# A nanobody against the ribonuclease P protein

The target was the ribonuclease P protein component from Thermodesulfobacteriota: MGFKLPKTALLRNPAQYSVVYRQGKRLRGAHFSLIYIDNDYGFNRLGISVHGVKKAVLRNRMKRIIREFFRLHRDFLPPGKDIVFAVRKECALKNPHEISVAVANAVHNSLPNKNGRRR

The starting binder was a nanobody (VHH): QVKLEESGGGSVQTGGSLRLTCAASGRTSGIHLVGWFRQAPGKEREFVSGILLVNGRTGYADSVKGRFTISRDNAKNTVDLQMNSLKPEDTAIYYCAAAKLLYLTDREGYYRYWGQGTQVTVSS

In silico complex, binder last:
């Protein structure tokens, strides 16, 4: 069962990406970096940038996989964030589940170890 | 609609062990974070432990670290809390809670689904 990701949940133009890149908090993962900043909309918006991949079909497949991940997991960060996946050319993740594991690892690696919790 | 059921509560002497199980049923798609909270009489509910189902990462409150172990069985849709070296101050109602987040948190307000709780009593 699926519902479509509305276009309002996507970053669409270069200015939106530029703000995120310049001011966003960066979470480094093995396959991509997540870069995010607060927005004024109260819901999460997705941007995808695939670097160093020459074939358009491969870039578009990766974007489709990440959009499907986001469609299934909009709440993976607290709401109200503009979020860019900066995908490395070596990324070979194949499905939304693998994206979710990679995201969980990237978020975990970026949180400081705190008293009473294992991070 | 997600349903969480706790089991394994009961009475035990100081130094004893109990194992709690949280079983999830219904529409569990997108549930990635499971935590245990507890509430002793007259006290605020507090975080005990949490686990991310996608990668197995765990977290613990200082008061239980080294004594409690959280684990998952994704095939059974269960999360267990093994409680060893129990003390009278561990006496509480223990609640299973779940969220769609892909990160650990001890903030109960981020957990959207809650079980009914199970009593754990540790006697002197």
């Amino acid at each position: 069962m699926g519902f479509k990701l509305p276009k309002t949940a996507l970053l669409r133009n270069p200015a939106q990406y530029s703000v995120v890149y310049r001011q966003g908090k960066r979470l480094r993962g093995a396959h991509f970096s997540l870069i995010y900043i607060d927005n004024d909309y109260g819901f999460n918006r997705l941007g995808i940038s695939v670097h160093g991949v020459k074939k358009a079909v491969l870039r578009n497949r990766m974007k489709r996989i990440i959009r499907e991940f986001f469609r299934l997991h909009r709440d993976f960060l607290p709401p109200g964030k503009d979020i860019v996946f900066a995908v490395r050319k070596e990324c070979a993740l194949k499905n939304p589940h693998e994206i979710s594991v990679a995201v969980a690892n990237a978020v975990h690696n970026s949180l400081p170890n705190k008293n009473g919790r294992r991070r | 609609q997600v349903k969480l059921e706790e089991s394994g509560g009961g009475s035990v002497q100081t130094g004893g062990s109990l194992r709690l199980t949280c079983a999830a049923s219904g529409r569990t798609s997108g549930i990635h974070l499971v935590g245990w909270f507890r509430q002793a009489p007259g006290k605020e509910r507090e975080f005990v432990s949490g686990i991310l189902l996608v990668n197995g990462r765990t977290g613990y409150a200082d008061s239980v670290k080294g004594r409690f172990t959280i684990s998952r069985d994704n095939a059974k849709n269960t999360v267990d809390l093994q409680m060893n070296s129990l003390k009278p101050e561990d006496t509480a109602i223990y609640y299973c809670a779940a969220a769609k987040l892909l990160y650990l948190t001890d903030r109960e307000g981020y957990y959207r689904y809650w079980g009914q709780g199970t009593q754990v009593t540790v006697s002197s």

The site combined helical target residues, including F69 and the stretch from S100 to H108, with a loop running from H73 to P79. The binder's CDR3 set L102 and Y103 against a largely hydrophobic patch there, while CDR1 and CDR2 supplied hydrogen bonds at its edges.

Numbering runs sequentially along each chain, without an antibody scheme. Every structure and outcome here was computed, and none was measured. Each variant was compared with the baseline, the best design up to that point.

## Around the hydrophobic patch

With L52->F in CDR2, the binder's predicted affinity fell. The leucine had only grazed target A104, and the variant could not be placed reliably. An aromatic ring may have been too bulky beside that helix.

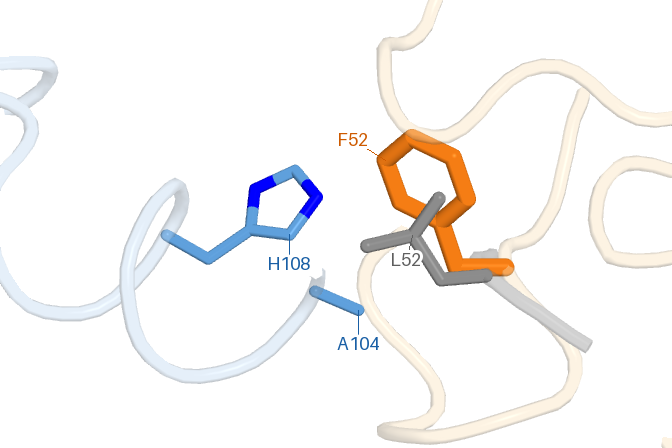
L52->F near target A104 and H108, with the old side chain gray, the new one orange and target residues blue. These views use one predicted model apiece and draw its polar contacts as dashes; the discussion ignores those that don't recur across predictions.

Introducing L101->K and L102->I into CDR3 also decreased predicted affinity. Binder L102 had nestled against target F69, F76, S100 and V103, while L101 brushed the neighboring loop. No dependable pose emerged, so either the added charge or isoleucine's earlier branching could have been responsible.

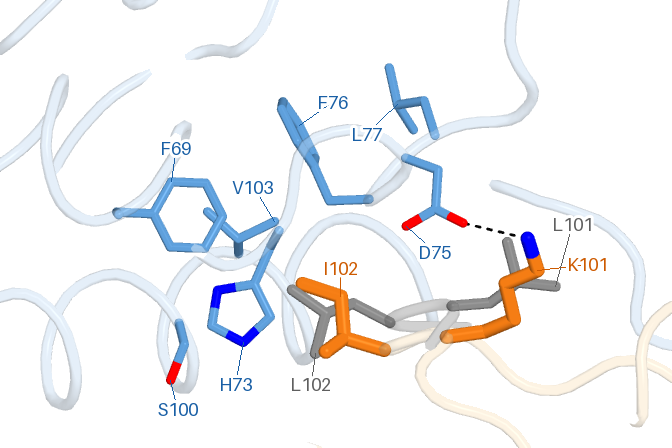
L101->K and L102->I beside target F69, F76, L77 and V103.

The pair H32->N and R107->K raised predicted affinity and became the baseline. In CDR1, the smaller asparagine kept histidine's hydrogen bond to target H73 but gave up its packing there. Binder position 107 had no lasting contact before or after, so the contacts left the gain unexplained.

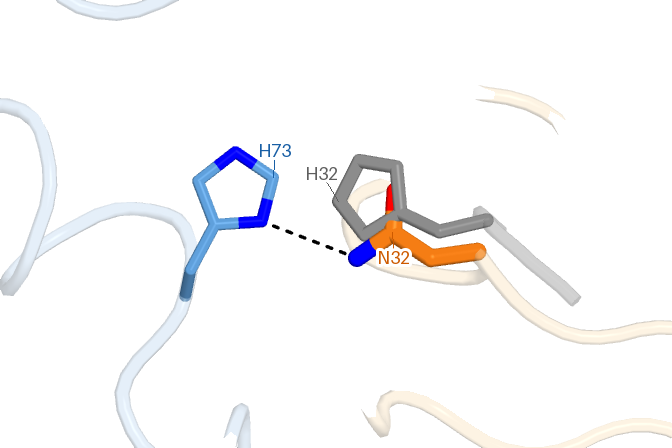
H32->N beside target H73.

When the binder carried V54->Q, G59->L, Y103->I and Y110->L, modelled affinity dropped sharply, and no trustworthy pose remained. Binder Y103 had rested on target L77, P78 and V107, and Y110 on P78. Flat rings sit well against proline, making their loss a plausible cause, although the CDR2 substitutions could also have contributed.

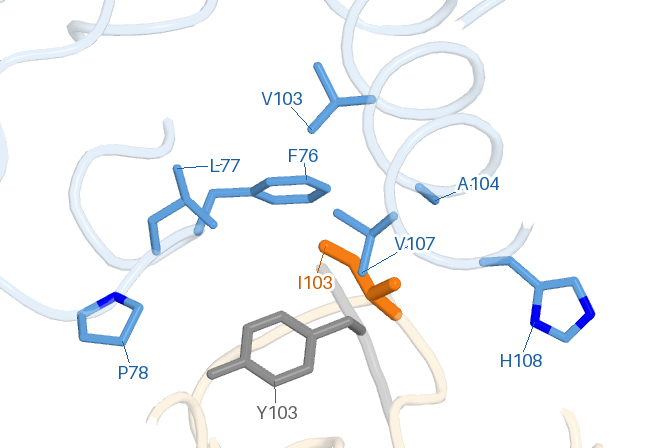
Y103->I among target L77, P78 and V107.

## CDR2, the helix and the neighboring loop

Introducing R57->S and L101->G decreased predicted affinity. Serine still lay against target H108 but lost arginine's hydrogen bond. Glycine, lacking a side chain, gave up leucine's packing against target L77 and P78, and binder Y103 traded target V107 for F76. Either substitution could have carried the cost.

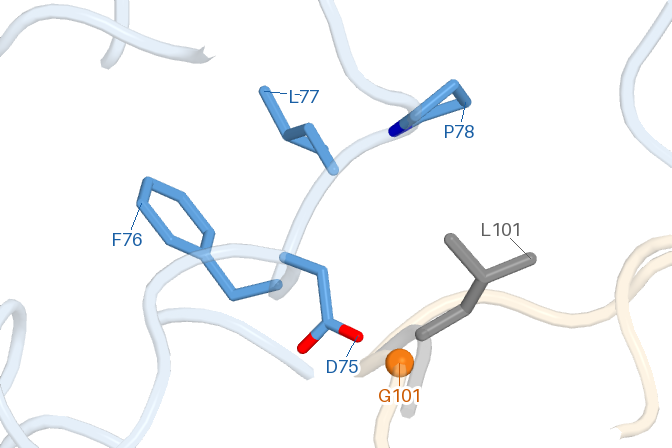
L101->G along target D75, F76, L77 and P78.

Combining N32->G, V54->Q, R57->S and L101->E lowered predicted affinity steeply, leaving no credible pose. The substitutions removed the binder side chains that had bonded to target H73 and H108, and put a negative charge where leucine had met the nonpolar L77 and P78. Their effects could not be separated.

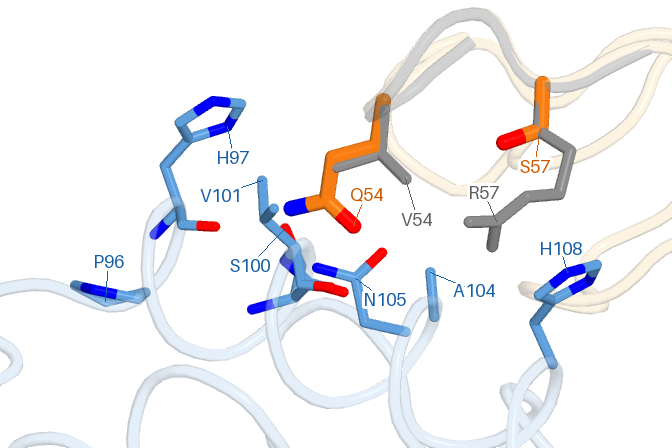
V54->Q and R57->S, laid onto the earlier design's pose, near target V101, A104 and H108.

With R57->H alone, predicted affinity fell. Histidine stayed against target H108, but the hydrogen bond disappeared and the binder shifted. In this setting, the shorter side chain apparently could not reproduce arginine's bond.

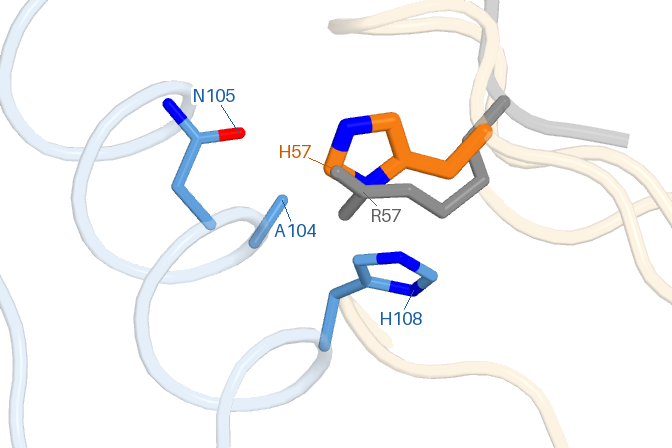
R57->H beside target A104, N105 and H108.

## CDR1, CDR3 and the rim

Introducing N32->Y and K107->R greatly decreased predicted affinity, and the pose became uncertain. Binder N32 had hydrogen-bonded to target H73, whereas K107 had no persistent partner. Since the starting design had docked with R107, the bulky tyrosine was the likelier cause.

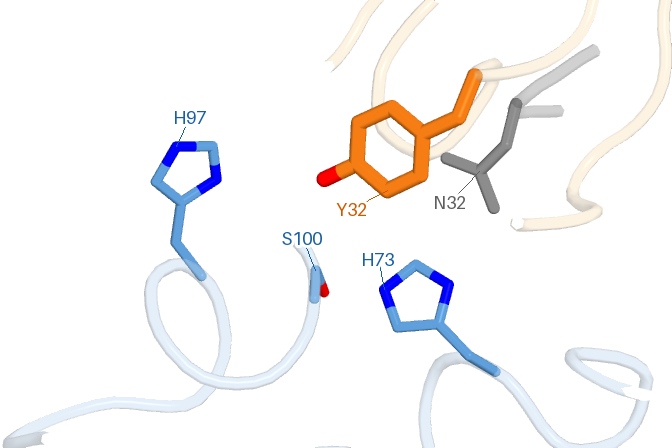
N32->Y near target H73, H97 and S100.

The CDR3 substitutions L101->V and L104->V raised predicted affinity and were carried forward. At binder position 101, packing moved from target L77 and P78 to F76 and L77, while position 104 went from no regular contact to brushing target residues 116 to 118. A compact hydrophobe may have fitted the loop more snugly, though neither valine was tested alone.

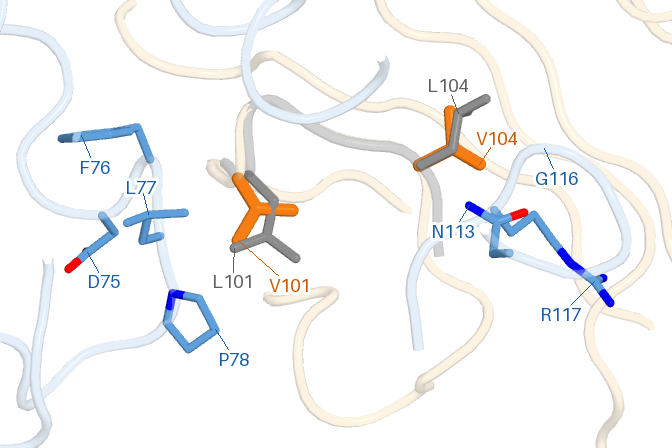
L101->V and L104->V with target F76, L77, P78, G116 and R117.

When the binder carried G59->I and T105->N, predicted affinity held about steady, and the baseline stayed. Binder position 59 exchanged a glancing contact with target N115 for one with R119, and position 105 lost its faint touch on R118. These contacts with the target's tail seemed to matter little.

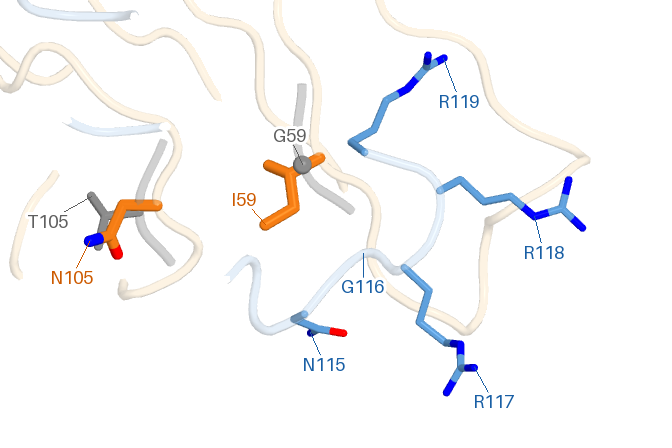
G59->I and T105->N near target N115, R118 and R119.

Introducing R27->L into CDR1 increased predicted affinity, giving a new baseline. Arginine had just skimmed target M1, and leucine made no consistent contact, so the interface offered no clear explanation.

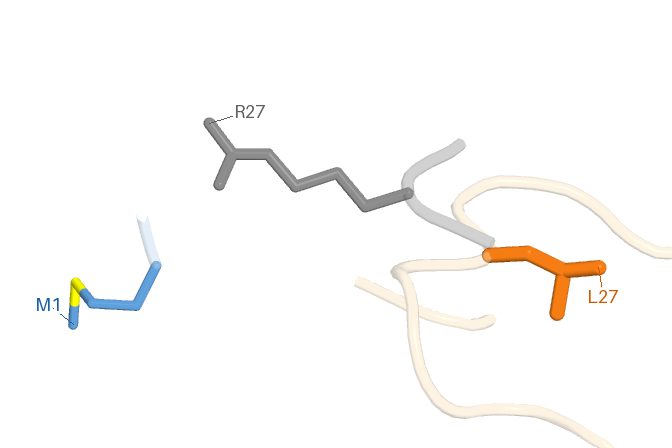
R27->L near target M1.

## The helix face and the CDR3 edge

The pair S29->D and N55->Y lowered predicted affinity substantially. Binder position 29 grazed target L72 either way. In CDR2, N55 had lightly touched target A104 and N105, whereas tyrosine leaned on V101 and N105 and hydrogen-bonded to the latter. The richer contacts did not account for the loss.

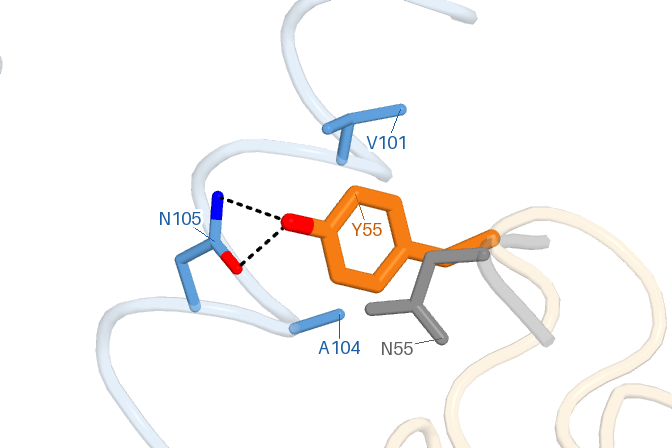
N55->Y beside target V101, A104 and N105.

With L27->R, I31->V, L52->I and R57->H together, predicted affinity rose, and this variant became the baseline. Binder positions 27 and 31 stayed clear of the target, and I52 grazed target A104 as leucine had. This time H57 kept the hydrogen bond to target H108 and lay against both H108 and N105, while binder L102 gained target A104.

Histidine had lost that bond in the earlier baseline, so its fit apparently depended on its surroundings. No single substitution could be credited, and arginine's return showed that leucine was dispensable at position 27.

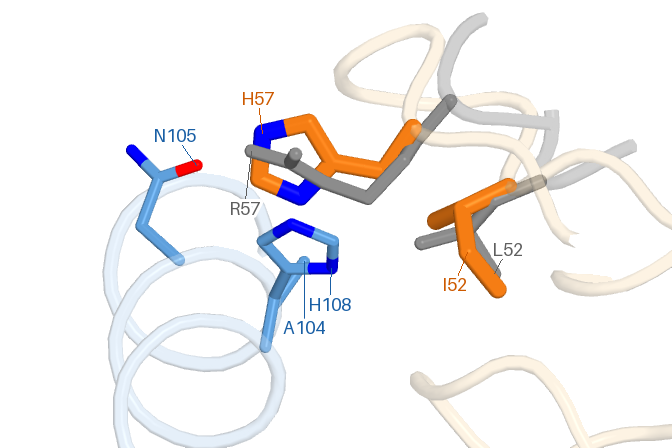
R57->H and L52->I beside target A104, N105 and H108.

Introducing I52->F and G59->P into CDR2 sharply decreased predicted affinity. Phenylalanine pressed against target H108, proline made no stable contact, and the binder moved. Binder H57 lost its bond to H108 and its packing against N105, and binder K100 left target D75. New bonds to H108 from binder N55 and the L102 backbone did not compensate. As with L52->F, crowding seemed plausible, though proline may also have strained the backbone.

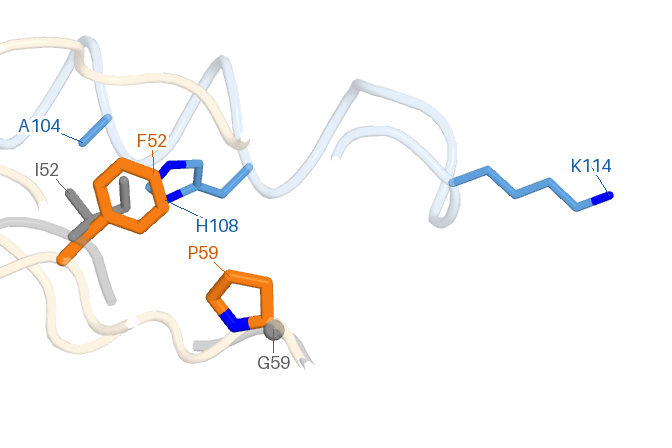
I52->F and G59->P near target A104, H108 and K114.

The set H57->K, V101->L, V104->L and K107->R lowered predicted affinity by a wide margin. Binder K57 lost target H108 and only brushed N105, and L101 slid from target F76, L77 and P78 to D75. Binder L104 newly grazed target L111, and position 107 let go of R119. In the shifted pose, binder N32 lost its bond to target H73, and L102 its backbone bond to F76. That widespread disruption probably outweighed a new bond from binder N55 to the backbone of target A104.

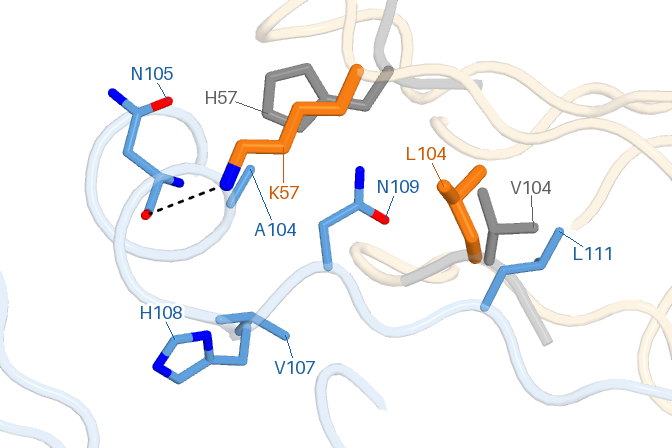
H57->K and V104->L near target N105, H108 and L111.

With just V101->L and K107->R, predicted affinity fell. Binder L101 kept target L77 and P78 but lost F76, position 107 stayed against target R119, and binder N55 gained target A104. The lost F76 contact again suggested that valine suited this loop, although both comparisons with leucine involved another substitution.

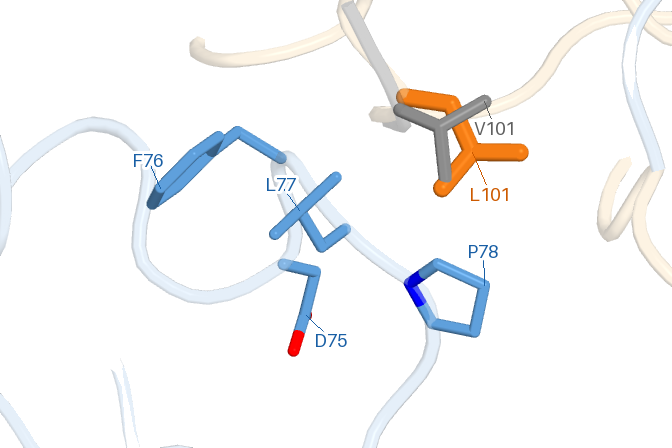
V101->L along target D75, F76, L77 and P78.

## The whole interface

The best design overall was: QVKLEESGGGSVQTGGSLRLTCAASGRTSGVNLVGWFRQAPGKEREFVSGIILVNGHTGYADSVKGRFTISRDNAKNTVDLQMNSLKPEDTAIYYCAAAKVLYVTDKEGYYRYWGQGTQVTVSS

It differed from the start by I31->V, H32->N, L52->I, R57->H, L101->V, L104->V and R107->K. Its predicted binding was far better, and its interface was modelled with confidence.

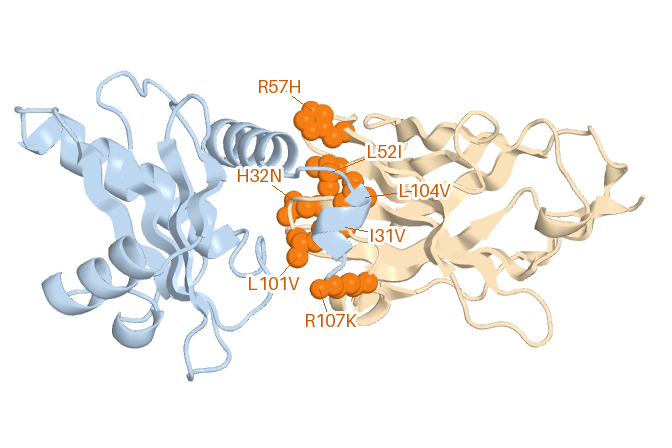
The final complex, with the target pale blue, the binder pale orange and side chains that differ from the start as orange spheres.

## What the target wants

The predictions favored a hydrophobic CDR3 center. Binder L102 filled the patch formed by target F69, F76, S100, V103 and A104, and its backbone bonded to that of F76. A compact valine at binder position 101 fitted target F76, L77 and P78. The rings of binder Y103 and Y110 covered P78, with Y103 also reaching L77 and V107. Binder K100 and K107 flanked this core at target D75 and R119.

Around it, the models favored well-placed hydrogen bonds: binder N32 to target H73, binder N55 to target N105, and arginine or, in a suitable setting, histidine at binder position 57 to target H108. Modest aliphatic side chains suited binder positions 52 and 54 along the helix.

The predictions argued against phenylalanine at binder position 52 and against losing the bond from position 57. More tentatively, since these substitutions came with others, they disfavored tyrosine at 32 or 55, glycine or a charge at 101, and replacing L102, Y103 or Y110.